The binder, an antibody Fv, covers a patch of strands and loops on a glyoxalase-like domain protein from Actinomycetes. At the centre of this surface, two strands are joined by a loop that carries acidic residues alongside valines, a proline and a tryptophan.

Target sequence: MTTTAAITLGAFNMEAEHPTVLAAFWAEFLGSTPNGAGGNVYLEPGPGGFGMFITPASGPRPDRQGAHLDLTVAWGTRTAEVARAVALGATHRWDVLDEVPWVQWSTLADPEGNLFCIAEHPPKA

Starting design: VH: QVQLVQSGAEVKKPGASVKVSCKASGYTFLEHAINWMRQAPGQGLEWMGWIFVFNRWIKYADKFQGRVTFTLDTSISTAYMELSRLRSDDTAVYYCARLTVKPNLGTYWGQGTLVTVSS VL: DVVMTQSPLSLPVTLGQPASISCRSSQSLLNSDGKIFLHWYLQKPGQSPQLLIYKVSNRASGVPDRFSGSGSGTDFTLKISRVEAEDVGVYYCMQMSHRPSTFGQGTKLEIK

Computed backbone of the complex, before any changes:
């Protein structure tokens, strides 16, 4: 019996100008089930194991984004997942490829301009 | 045009610290890493580490771990390298660089900052 | 740390003649995805280094086709088919396949 409780990520919280619209993107991309009332949306955890709360924005979007999701995909699948995200309403921003040998990623904006990353890691030798 | 402009030369005593700045222009600062290198007089190049600007993912070379700190001020597109507890063998030209190797995205190095450590 | 050993360390060359620089690593630079992060830089007198060749054999933008790179595993070569006066400087190989990244000692190319 462990004496230290395991900590897992339960949910990532986001403010949105249009919570229902933004939640539709994230629900489809993550394979999550949306539910909610009163302008708030909760995304039940999908295969990635964490949920999202998406709530109405309380003010203007900050000039600098202080937090973002780093999403890991299987090695060799990054390009296809970027394309799928774009088809769902994201915008591809840039790639970081061949900079270091153990990771490469793409940075995208969701439909409301929130930046996030899709990363893949080469198999260990 | 891409530029990395570094702060001027510094003379320091052993035991002091130095902070070198590297101001980027001509590209989107968030999209690239900044690497730090140094070159002692008459010696080859030595990698000190990197920082990926957007996610603040930092790696230091083990030799410098505990003495070097990389920081950023993204509002002015500037990276900083601070080296503490200076010794005479830290005398070198310090470089920042964007080492992207993709086609049509060249590498760019700052002009270098001479740091001299003498008693 | 991966040691990068360059040969020769001093390379006097007659204008118009070929030059060849060897770089050997103390362990394989081949990554699990098949990539080799071995790069060549030129530091001209009084200048910062500039990229010549990346990932063994790819010329950087603006680099003349008289520069070529080859090799695999632990042995790598930079070739200049016809040396010109502007090629004078110190050539470095650099590996980024293993942490920490490391440079060779440098090869000083001079016109004799």
């Amino acid at each position: 019996m462990t004496t230290t409780a395991a900590i897992t990520l339960g949910a990532f919280n986001m403010e949105a100008e249009h919570p229902t619209v933004l939640a539709a993107f994230w629900a489809e991309f993550l394979g999550s089930t949306p539910n909610g009332a009163g302008g708030n949306v909760y995304l039940e955890p999908g295969p990635g194991g964490f949920g999202m709360f998406i709530t109405p924005a309380s003010g203007p979007r900050p000039d600098r984004q202080g937090a973002h999701l780093d999403l890991t995909v299987a090695w060799g699948t990054r390009t296809a997942e970027v394309a799928r995200a774009v088809a769902l309403g994201a915008t591809h921003r840039w790639d970081v490829l061949d900079e270091v040998p153990w990771v490469q990623w793409s940075t995208l904006a969701d439909p409301e301009g929130n930046l996030f990353c899709i990363a893949e890691h080469p198999p260990k030798a | 045009q891409v530029q990395l402009v570094q702060s001027g030369a510094e003379v320091k005593k052993p035991g002091a610290s130095v902070k070198v700045s590297c101001k980027a222009s001509g590209y989107t600062f968030l999209e690239h890493a900044i690497n730090w290198m140094r070159q002692a007089p008459g010696q080859g190049l030595e990698w000190m580490g990197w920082i990926f600007v957007f996610n603040r993912w930092i790696k230091y070379a083990d030799k410098f771990q505990g003495r070097v700190t990389f920081t950023l001020d993204t509002s002015i597109s500037t990276a900083y390298m601070e080296l503490s507890r200076l010794r005479s063998d830290d005398t070198a030209v310090y470089y920042c660089a964007r080492l992207t190797v993709k086609p049509n995205l060249g590498t760019y190095w700052g002009q270098g900052t001479l740091v001299t450590v003498s008693s | 740390d991966v040691v990068m050993t360059q040969s020769p360390l001093s390379l006097p060359v007659t204008l118009g003649q070929p030059a060849s620089i060897s770089c050997r690593s103390s362990q394989s630079l081949l990554n699990s995805d098949g990539k080799i992060f071995l790069h060549w830089y030129l530091q001209k007198p009084g200048q910062s280094p500039q990229l010549l060749i990346y990932k063994v054999s790819n010329r950087a933008s603006g680099v003349p086709d008289r520069f070529s790179g080859s090799g695999s595993g632990t042995d790598f070569t930079l070739k200049i088919s016809r040396v010109e006066a502007e090629d004078v400087g110190v050539y470095y190989c650099m590996q980024m396949s293993h942490r920490p990244s490391t440079f060779g000692q440098g090869t000083k190319l001079e016109i004799k």

HC and LC mark the binder's heavy and light chains, and residues without either prefix belong to the target. Numbering runs sequentially along each chain. All structures, and all verdicts on whether a substitution helps or harms binding, are computed rather than measured.

How does the starting design respond to HC T100S together with LC F37N?

Predicted binding is much weaker. HC T100 originally hydrogen-bonds to target E99, while LC F37 lies against D98, V100 and P101. The candidate cannot be placed reliably on the target. Losing the aromatic ring may be costly, but either substitution could be responsible.

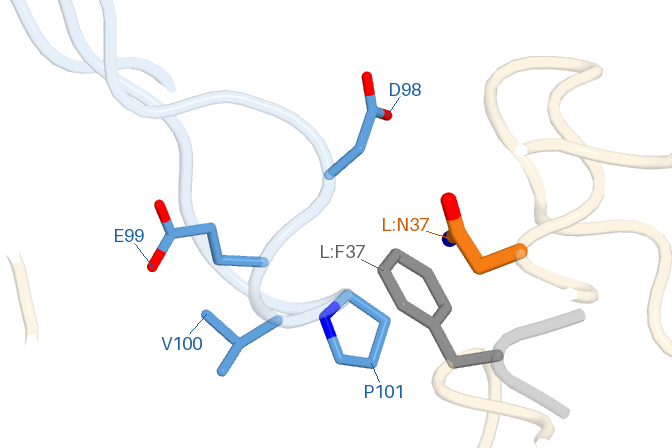
LC F37N is shown near target D98, E99, V100 and P101, with the old side chain gray, the new one orange and target residues blue. Here and below, any dashes link polar atoms that lie close in one sampled model; some don't hold up in repeat predictions, and the text doesn't count them.

What happens when HC L30I is paired with HC W57P?

The pair is predicted to impair binding. HC L30 rests on target W94, and HC W57 spans V100, W102, V103 and W105. The new contacts are uncertain, though proline lacks tryptophan's broad face and might also distort CDR-H2.

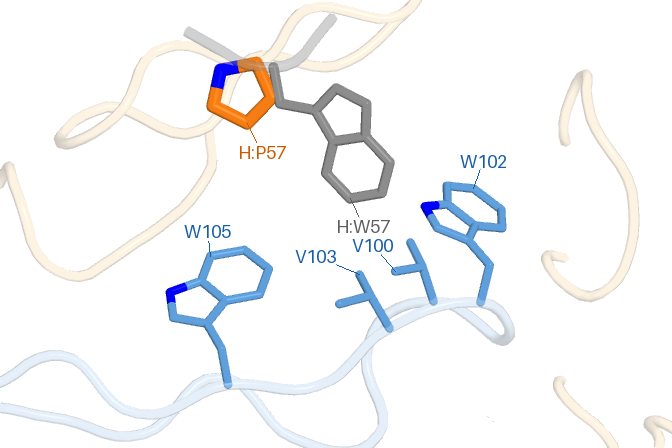
HC W57P is shown with target V100, W102, V103 and W105.

How does a candidate with HC K102R and LC M96A fare?

It outperforms the start in silico and becomes the running best. HC R102 keeps the lysine's hydrogen bond to the target D95 backbone and its packing against L97, and adds a salt bridge to D95. LC M96 only grazes E99 and P101, and alanine still grazes P101. The salt bridge is a plausible source of the gain, although neither substitution is tested alone.

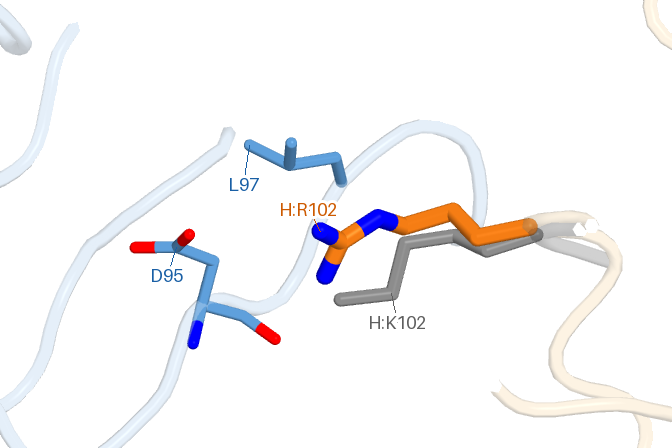
HC K102R is shown with target D95 and L97.

With both carried forward, what does HC E31D do?

It is predicted to be highly damaging. HC E31 lies against target W94, and the aspartate candidate yields no dependable binding geometry. Aspartate keeps the charge and is just one methylene shorter, so the known contact does not explain a loss this large.

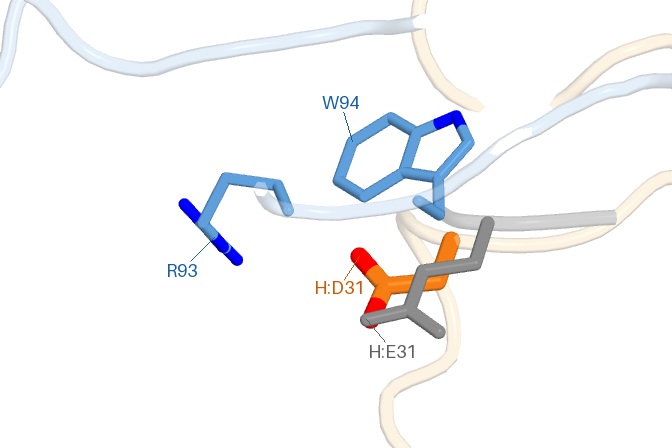
HC E31D is shown with target R93 and W94.

What follows from combining HC T100K with LC N31T?

The modelled interface deteriorates sharply. In the running best, HC T100 hydrogen-bonds to target E99 and LC N31 brushes P101. The candidate's own placement is unresolved. Lysine complements E99 in charge, but may be too long for a site that accommodates threonine.

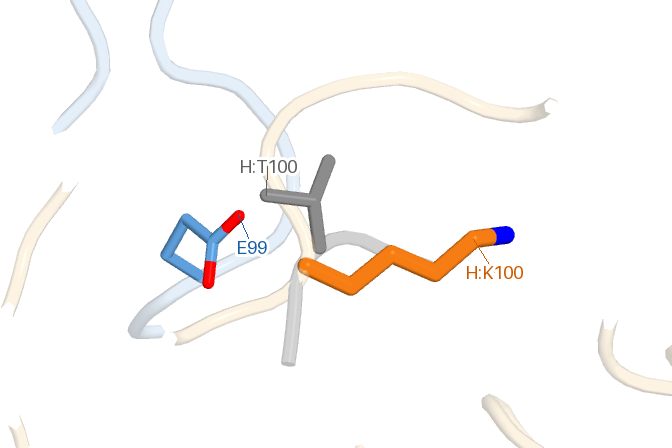
HC T100K is shown with target E99.

How does HC F52M compare with the running best?

It underperforms by a wide margin in silico. HC F52 sits among target V96, E99, V100 and W105, and no trustworthy arrangement emerges with methionine. Both side chains are hydrophobic, which suggests that the ring's flat, rigid shape matters here.

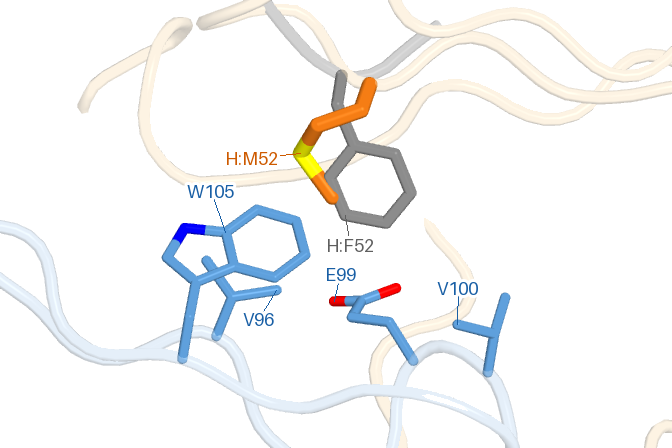
HC F52M is shown with target V96, E99, V100 and W105.

What is the effect of HC W57F plus LC K55R?

Predicted binding is far weaker, and the new contacts cannot be assigned. HC W57 covers target V100, W102, V103 and W105, while LC K55 forms a salt bridge with D98. A smaller ring may cover too little, or arginine may fit poorly beside D98, even though each substitution preserves the chemical class.

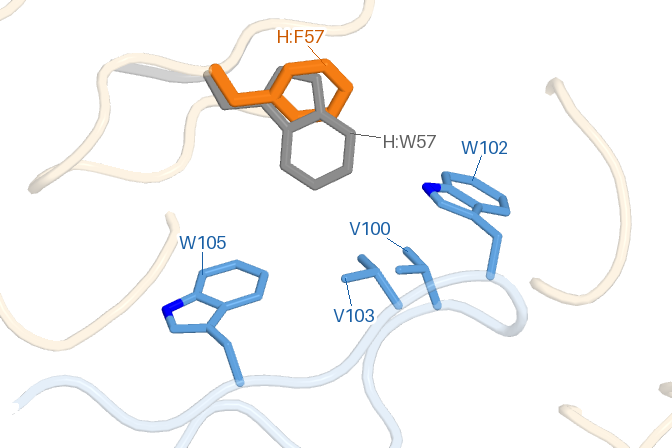
HC W57F is shown with target V100, W102, V103 and W105.

Where do HC F54S and HC R102I leave the design?

Together they are predicted to impair binding severely. HC F54 contacts target H68, W94 and L115, and HC R102 engages D95 and L97. No reliable complex is obtained, but serine offers little hydrophobic surface and isoleucine cannot form a salt bridge, so both could contribute.

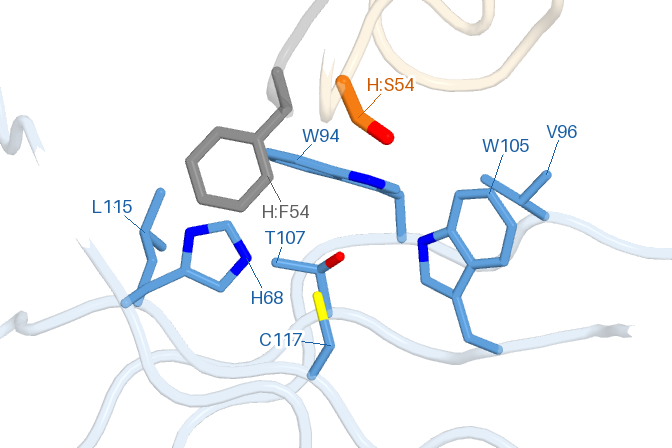
HC F54S is shown among target residues including H68, W94, L115 and C117.

What about HC E31V with LC F37L?

This candidate underperforms heavily in silico, and its position on the target is uncertain. The substitutions alter the HC E31 contact with target W94 and the LC F37 contacts with D98, V100 and P101. Branched aliphatic side chains may be poor replacements at one or both sites.

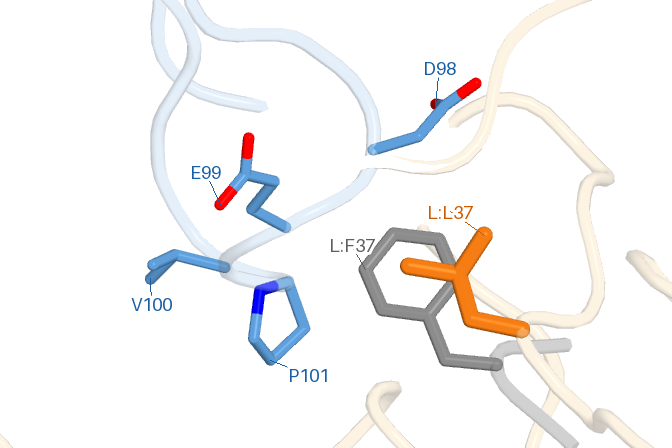
LC F37L, laid onto the earlier design's pose, is shown with target D98, E99, V100 and P101.

What does LC F37R do on its own?

Predicted binding is weaker. Arginine gains a salt bridge to target D98 and still meets P101, as LC N31 now does too, but it gives up V100. Elsewhere, HC R102 loses its hydrogen bond to the D95 backbone, LC K35 loses its hydrogen bond to Q104, and LC K55 stops packing against D98. The new charge pair seems not to repay these disturbances.

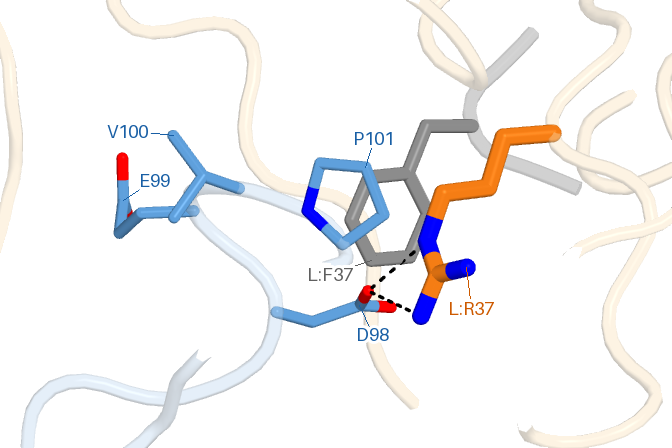
LC F37R is shown with target D98, E99, V100 and P101.

How does the interface respond to HC N55Q?

The modelled interface improves greatly, making this the running best. Asparagine only skims target H68 and W105, whereas glutamine settles against W105. Its extra methylene probably supplies the reach. The gain comes despite lost packing between HC W57 and V103 and between LC F37 and V100.

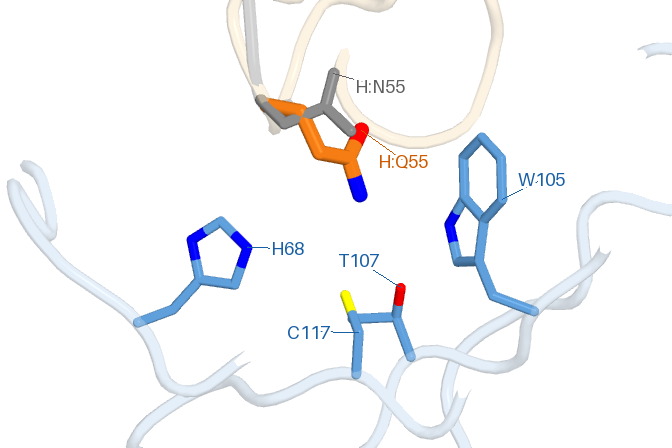
HC N55Q is shown with target H68, W105, T107 and C117.

From there, what comes of HC Q55S together with LC S97Q?

The pair is predicted to be tolerated, with binding about unchanged, and the running best stays in place. HC S55 gives up target W105 and only brushes H68. Meanwhile, LC Q97 turns a marginal contact with P101 into packing, and LC N31 both rests on P101 and hydrogen-bonds to its backbone. Light-chain gains may therefore offset a heavy-chain loss.

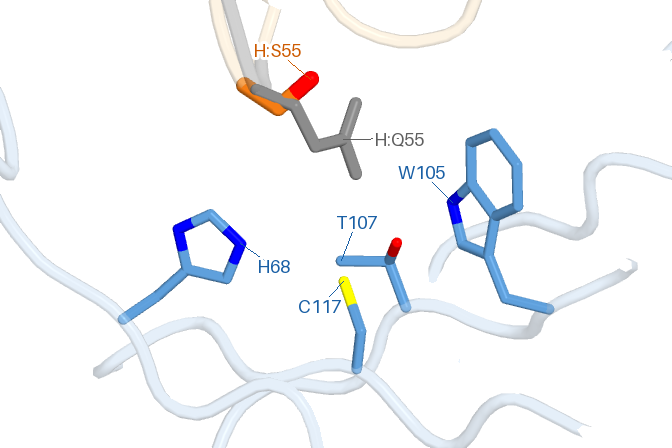
HC Q55S is shown with target H68, W105, T107 and C117.

What is the result of LC R99F?

It is predicted to be advantageous and joins the running best. Both side chains lie against target W102, but a neutral aromatic ring may suit that tryptophan better. HC K59 now also meets W102, and HC W57 regains V103.

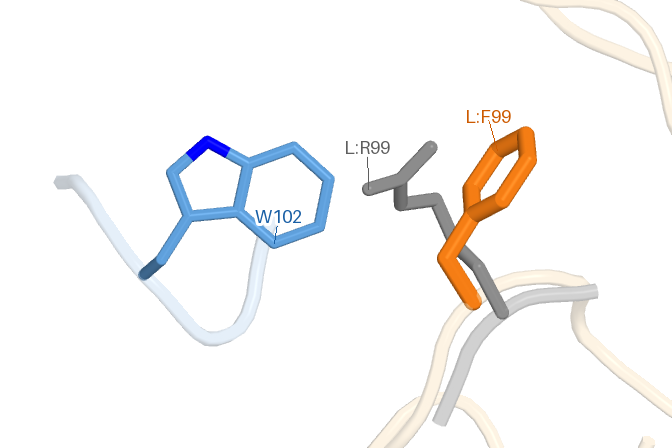
LC R99F is shown with target W102.

How do HC E31D and HC F54I perform together?

Predicted binding is much weaker. HC D31 keeps the packing against target W94 and adds a backbone hydrogen bond to it, plus a salt bridge to R93. HC I54 retains only L115, losing H68, W94 and C117. That lost coverage may matter, but HC E31D alone is also predicted to be damaging in an earlier candidate, so isoleucine cannot take all the blame.

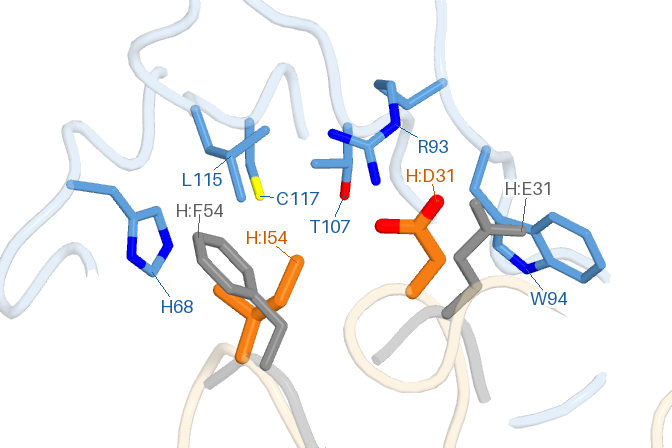
HC F54I and HC E31D are shown with target H68, R93, W94, T107, L115 and C117.

The best design overall carries HC N55Q, HC K102R, LC M96A and LC R99F, and its predicted binding is far stronger than that of the start.

Final design: VH: QVQLVQSGAEVKKPGASVKVSCKASGYTFLEHAINWMRQAPGQGLEWMGWIFVFQRWIKYADKFQGRVTFTLDTSISTAYMELSRLRSDDTAVYYCARLTVRPNLGTYWGQGTLVTVSS VL: DVVMTQSPLSLPVTLGQPASISCRSSQSLLNSDGKIFLHWYLQKPGQSPQLLIYKVSNRASGVPDRFSGSGSGTDFTLKISRVEAEDVGVYYCMQASHFPSTFGQGTKLEIK

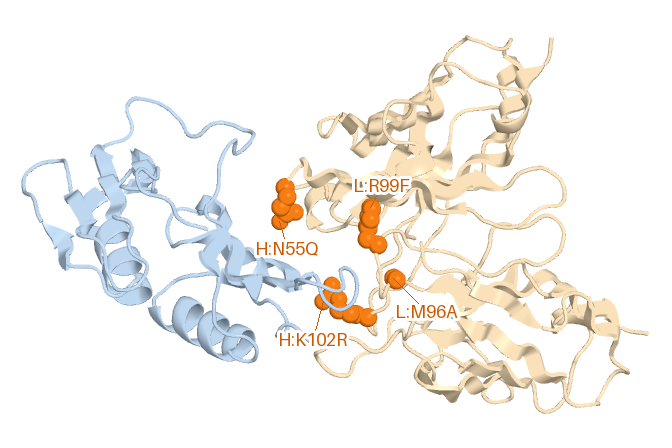
The whole final complex is shown with the target pale blue, the binder pale orange and the side chains that differ from the start as orange spheres.

Against this target, the predictions favor aromatic coverage of the hydrophobic surface: HC F52 on V96, V100 and W105, HC F54 around W94 and L115, and HC W57 and LC F99 at W102. Glutamine is preferred to asparagine at HC 55, beside target W105, although serine is tolerated there in company with LC Q97.

Along the acidic stretch, they favor HC R102 at target D95 (introduced with a small alanine at LC 96), the compact HC T100 at E99, and LC K35 and LC K55 at D98, with the LC F37 ring against D98 and P101. They argue against shrinking or removing the aromatic rings, trading LC F37 for another positive charge, and shortening HC E31 to aspartate. Neither a conservative substitution nor an extra salt bridge ensures that predicted binding is preserved.